# Shaping a helical minibinder for a bacterial dUTPase

The starting design is a 73-residue minibinder with three helices, set against deoxyuridine 5'-triphosphate nucleotidohydrolase (dUTPase) from Neorickettsia sennetsu. All structures here are predicted, and the binding outcomes are computed from them rather than measured.

Target: MQEHAKILLLPHGKDLEIPRYASKGSSGLDLRAAIEGSMTLKPGMFELVPTGICIELPEGLEAQIRPRSGLAAKFGITVLNSPGTVDQDYRGEIKVCLVNLSKNEFTINRGDRIAQMVIAKVEQILLVEAEEIGETERASGSFGSTGTE

Starting design: RSFEEEFREMDDEEFERFAERVIRELREAYEEFRRELEEGGDEEEVEESREEFREALRRAREVLERMREELRR

Helix 1 of the binder rests Phe3 against the target's Phe46, Leu80 and Cys97. Helix 2 runs from that hydrophobic patch to a short target helix, where binder Phe33 covers Ser69, Gly70, Ala73 and Lys74. Helix 3 returns past the target loop at Leu101 to Lys103 and ends beside target Phe46.

Trial 1. The p.Phe3Met + p.Tyr30Trp + p.Glu32Gln + p.Ser49Tyr variant is predicted to engage the target far more strongly than the starting design. Binder Gln32 adds a hydrogen bond to target Gln116, and Tyr49 leans on target Lys74, which serine only grazed. Binder Trp30 stays on target Ala73, while Met3 keeps target Leu80 and Cys97 but loses Phe46. No single mutation can take the credit, and all four carry forward.

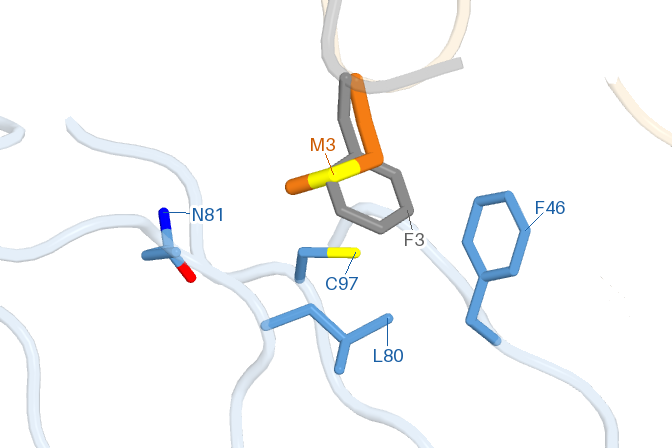
The p.Phe3Met site, with the old side chain in gray, the new one in orange, and target Phe46, Leu80, Asn81 and Cys97 in blue. Here and below, any dashes link polar atoms that lie close in one sampled model; the text follows the consensus of the predictions, so the two can differ.

Trial 2. The binder is changed by p.Phe18Met, with no net effect on predicted binding. The helix 2 ring sits against target Leu80, whereas methionine hardly reaches it. Binder Met3 and Met67 also lose that leucine, while binder Arg21 picks up target Ser82, perhaps compensating in part. Phenylalanine stays.

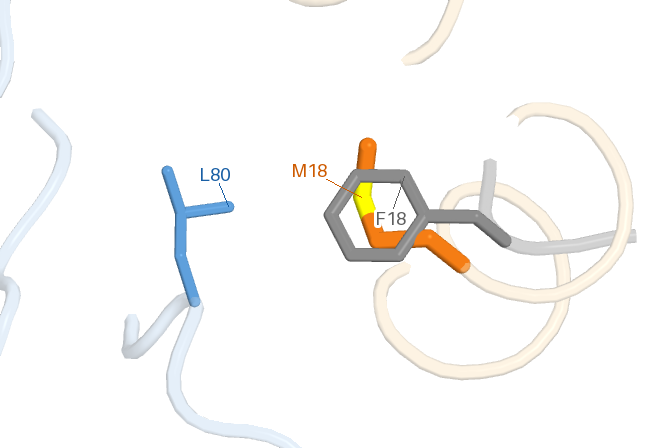
The p.Phe18Met site beside target Leu80.

Trial 3. In the model, p.Met3Phe looks like neither a better nor a worse binder than the best design so far. Restoring the ring on helix 1 recovers target Phe46 alongside Leu80 and Cys97. Either hydrophobic side chain seems to serve, which suggests the first trial's gain came from among its other mutations. The binder keeps Met3.

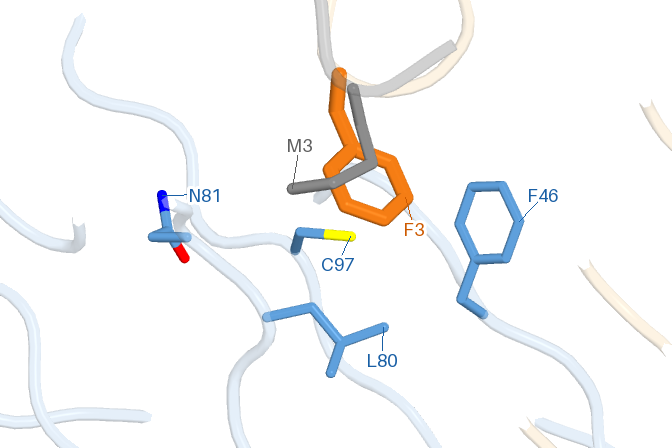
The p.Met3Phe site with target Phe46, Leu80, Asn81 and Cys97.

Trial 4. Against the target, p.Leu64Phe is predicted to perform on par with the best design so far. This helix 3 leucine only brushes target Leu80, while phenylalanine reaches both Leu80 and Leu101. The added hydrophobic contact brings no clear benefit, and the mutation is dropped.

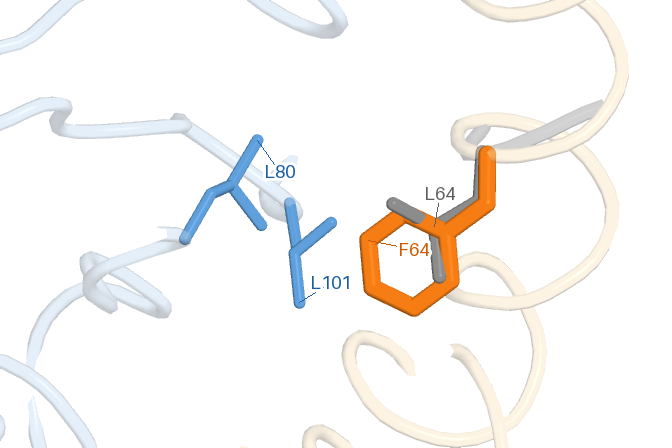
The p.Leu64Phe site with target Leu80 and Leu101.

Trial 5. For p.Met67Leu, the prediction is a probable improvement. Methionine, late in helix 3, touches target Phe46, Leu80 and Val99; leucine keeps only Phe46, and binder Ala60 settles onto target Leu101. That new contact also appeared in trial 4 without a gain, so contacts alone don't explain the result. Leucine's lower flexibility may help, and it carries forward.

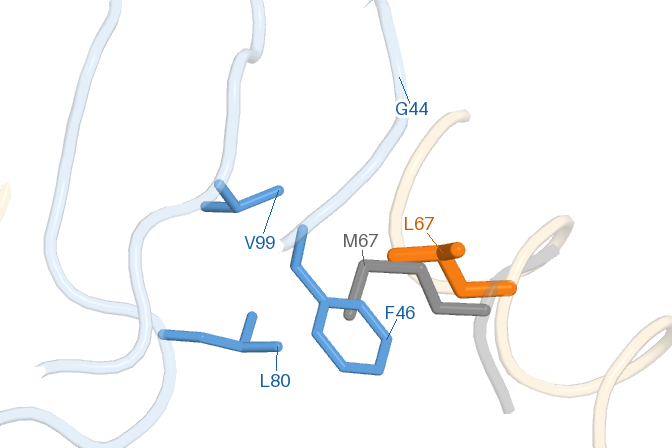
The p.Met67Leu site with target Gly44, Phe46, Leu80 and Val99.

Trial 6. The p.Ala56Tyr variant is computed to engage the target more strongly than the best design so far. Alanine on helix 3 scarcely reaches target Gly76 and Leu101. Tyrosine spreads across target Lys74, Phe75, Gly76, Leu101 and Ser102, and hydrogen bonds to the Lys74 backbone. A broad ring with a polar tip appears to suit this space between helix and loop. The mutation is kept.

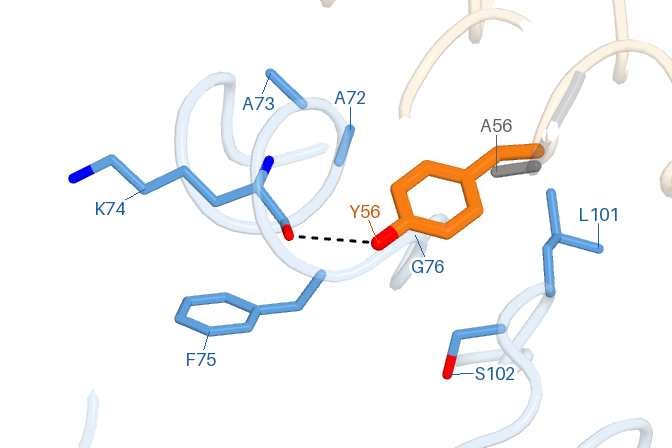
The p.Ala56Tyr site with target Lys74, Phe75, Gly76, Leu101 and Ser102.

Trial 7. The binder is changed by p.Met3Phe + p.Gln32Glu + p.Leu37Ala + p.Tyr56Ile, and predicted binding is impaired. Of tyrosine's partners, binder Ile56 retains only target Gly76 and Ser102. Binder Glu32 lacks the hydrogen bond to target Gln116, binder Phe3 misses target Phe46, and position 37 has no lasting contact either way. Losing the tyrosine is a plausible cause, though this trial cannot isolate it. All four are discarded.

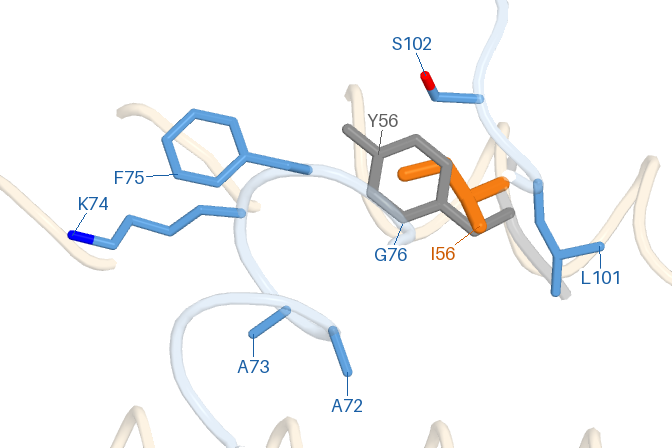
The p.Tyr56Ile site with target Lys74, Phe75, Gly76, Leu101 and Ser102.

Trial 8. The p.Glu6Val variant looks, as modelled, no better and no worse than the best design so far. Neither side chain at this helix 1 position makes steady contact with the target, which probably explains why removing the charge matters little. The binder keeps Glu6.

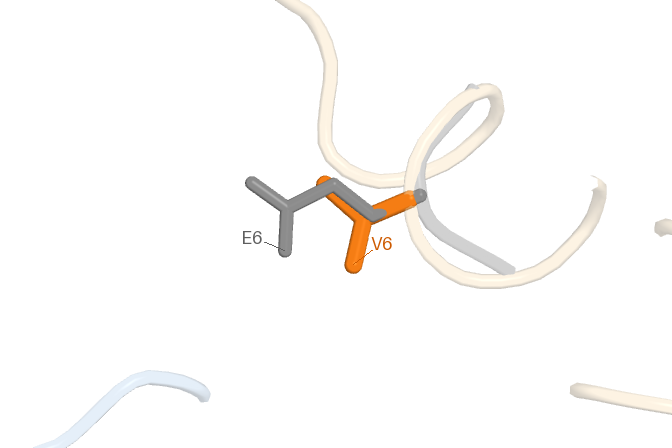
The p.Glu6Val site, with no target residue close enough to draw.

Trial 9. Against the target, p.Leu67Pro is expected to perform worse than the best design so far. Proline still touches target Phe46, but binder Leu71 loses that ring and binder Tyr56 no longer lies against target Lys74. Proline lacks the backbone hydrogen that helical bonding needs, so it may distort helix 3. Leucine stays.

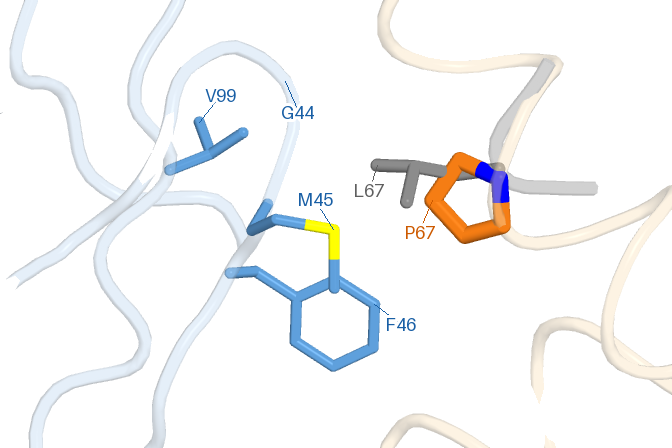
The p.Leu67Pro site with target Gly44, Met45, Phe46 and Val99.

Trial 10. For p.Phe7Ser, the prediction is a probable impairment, and a large one. This helix 1 phenylalanine presses on target Phe46 and Leu80, while serine holds neither. Binder Glu25 also loses its contacts with target Ser82 and Pro83. A small polar side chain likely leaves a gap over the hydrophobic patch and lets the binder shift. The mutation is rejected.

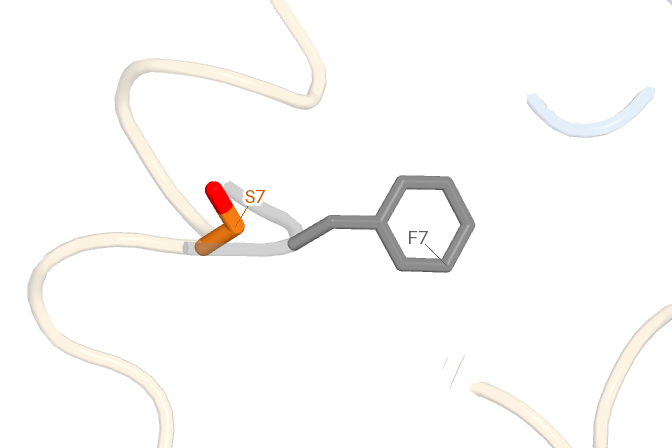
The p.Phe7Ser site, with the old binder laid onto the new pose and no target residue close enough to draw.

Trial 11. The p.Gln32Glu variant is predicted to engage the target about as strongly as the best design so far. Here both side chains reach from helix 2 to touch target Ser69 and hydrogen bond to Gln116, so their similar shape may matter more than charge. The binder keeps Gln32.

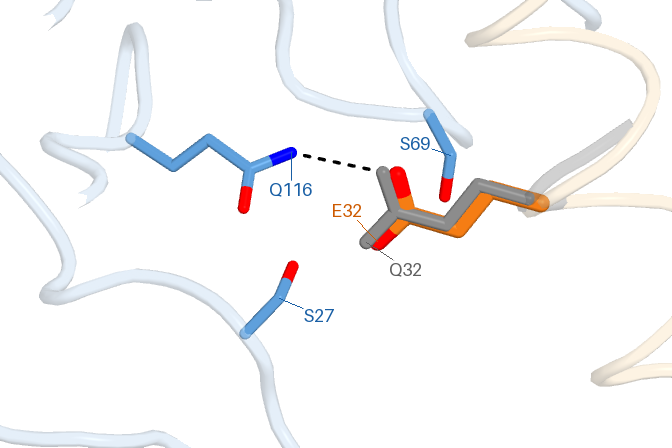
The p.Gln32Glu site with target Ser27, Ser69 and Gln116.

Trial 12. The binder is changed by p.Glu25Gln, and computed binding shows no net change. Glutamate on helix 2 forms a salt bridge with target Arg66, hydrogen bonds to Ser82 and touches Pro83. Glutamine trades all of that for contact with target Pro67. The contacts don't explain the tie, though polar pairings often gain little over bonding to water. Glutamate stays.

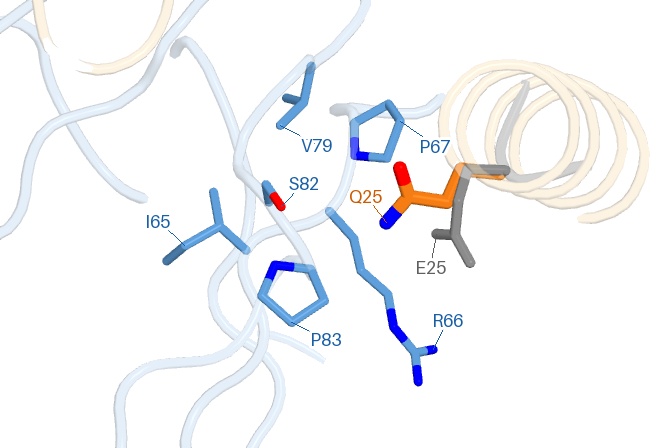
The p.Glu25Gln site with target Arg66, Pro67, Ser82 and Pro83.

Trial 13. On its own, p.Tyr56Ile looks in the model like a worse binder than the best design so far. Isoleucine keeps target Phe75 and Gly76 but gives up Lys74, Leu101, Ser102 and the backbone hydrogen bond. This supports the reading of trial 7, without separating the value of tyrosine's ring from that of its hydroxyl. Tyrosine remains.

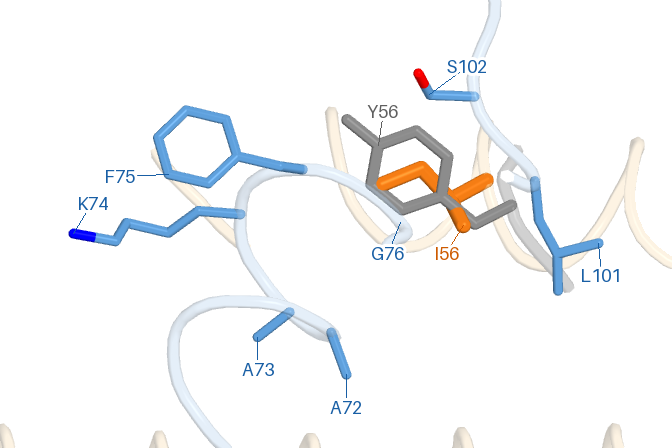
The p.Tyr56Ile site with target Ala72 through Gly76, Leu101 and Ser102.

Trial 14. Against the target, p.Glu55Asp + p.Tyr56Gln + p.Arg59His + p.Ala60Phe is predicted to perform far worse than the best design so far. Beforehand, binder Tyr56 and Arg59 hydrogen bond to the target backbone, Ala60 sits on target Leu101, and Glu55 skims target Lys103. The variant cannot be placed reliably, so its contacts are unknown. Lost bonds or crowding along helix 3 could be responsible, and none of the four is kept.

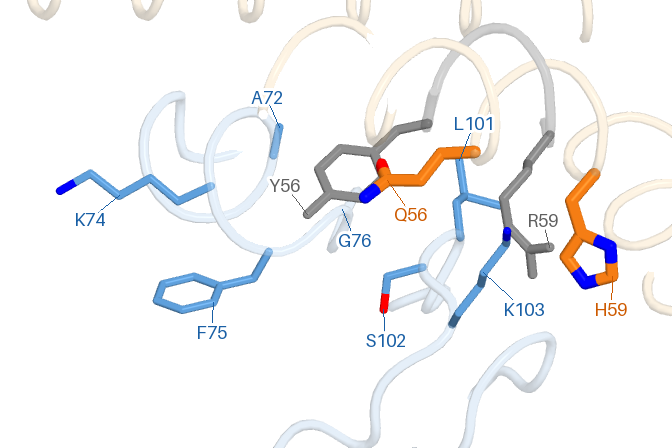
The p.Tyr56Gln + p.Arg59His sites with target Lys74 through Gly76 and Leu101 through Lys103.

Trial 15. For p.Trp30Met + p.Phe33Trp + p.Tyr49Trp + p.Leu67Tyr, the computed outcome is a probable large impairment. The three original aromatic residues cover the short target helix around Ala73 and Lys74, while binder Leu67 meets target Phe46. No dependable arrangement emerges for the variant. Larger rings may not fit, but the blame cannot be assigned, and the set is dropped.

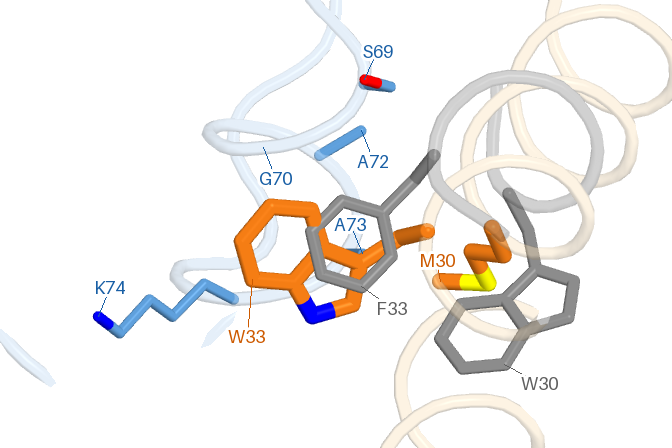
The p.Trp30Met + p.Phe33Trp sites with target Ser69, Gly70, Ala72, Ala73 and Lys74.

Trial 16. The p.Val22Met variant is expected to engage the target about as strongly as the best design so far. Valine on helix 2 just grazes target Leu80, while the longer methionine rests on Leu80 and Leu101. Binder Met3 loses target Cys97 and binder Phe7 loses target Phe46, which may cancel the gain. Valine stays.

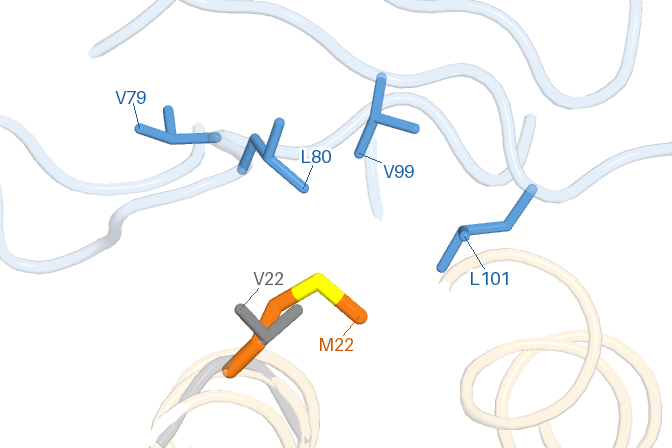
The p.Val22Met site with target Val79, Leu80, Val99 and Leu101.

Trial 17. The binder is changed by p.Glu70Met, with no net effect on modelled binding. Glutamate near the end of helix 3 has no stable target partner, whereas methionine finds target Met45. The contact may be too peripheral to matter, and the mutation is left out.

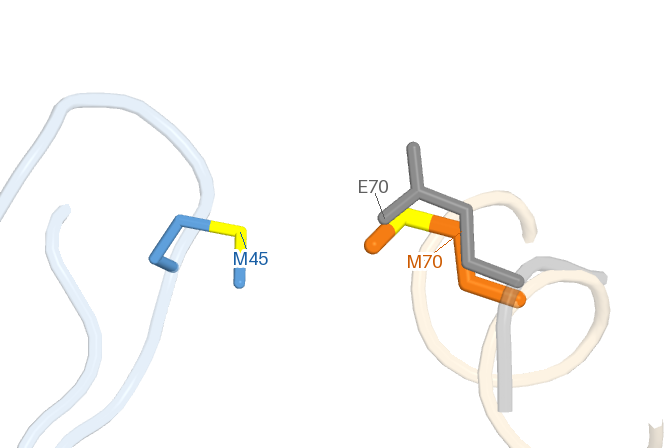
The p.Glu70Met site beside target Met45.

Trial 18. By prediction, p.Leu71Val looks like neither a better nor a worse binder than the best design so far. Leucine touches target Phe46 and the shorter valine does not, suggesting that this contact at the tip of helix 3 is dispensable. Leucine is retained.

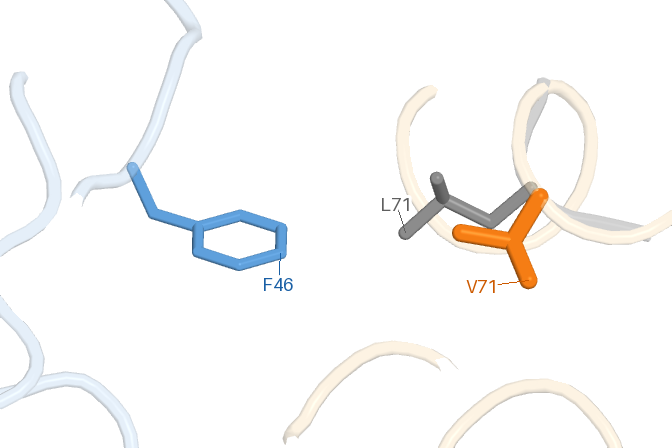
The p.Leu71Val site beside target Phe46.

The best design overall is the one from trial 6, carrying p.Phe3Met + p.Tyr30Trp + p.Glu32Gln + p.Ser49Tyr + p.Ala56Tyr + p.Met67Leu. It is predicted to bind far better than the start, and its interface is modelled with confidence.

Final design: RSMEEEFREMDDEEFERFAERVIRELREAWEQFRRELEEGGDEEEVEEYREEFREYLRRAREVLERLREELRR

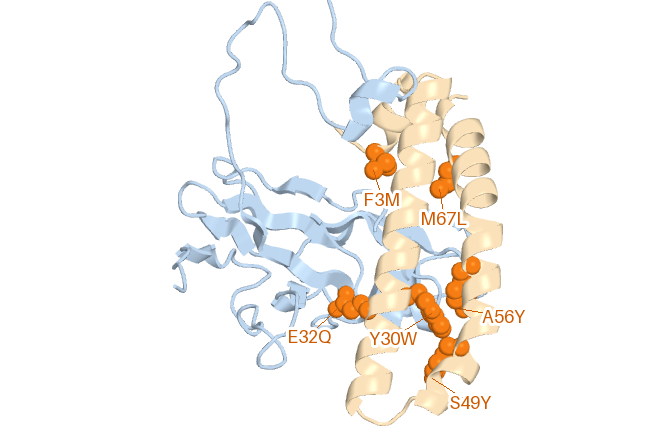
The final complex, with the target in pale blue, the binder in pale orange, and side chains that differ from the start as orange spheres.

The predictions favor a binder that covers the target's Phe46 and Leu80 with hydrophobic side chains. At binder position 7, phenylalanine does far better than serine, and at 67, leucine beats both methionine and proline. Between the target's short helix and its Leu101 loop, they favor binder Tyr56, which combines broad packing with a backbone hydrogen bond. Binder Trp30, Phe33 and Tyr49 on that helix, and Arg59 and a small Ala60 against the loop, also look worth keeping, though they were changed only in groups.

Binder positions 3, 6, 18, 22, 25, 32, 64, 70 and 71 tolerate the single mutations tried, and extra contact does not by itself improve predicted binding. The changes to avoid are a small polar residue at 7, alanine or isoleucine at 56, proline at 67, and wholesale replacement of the residues facing the target's short helix or its neighboring loop.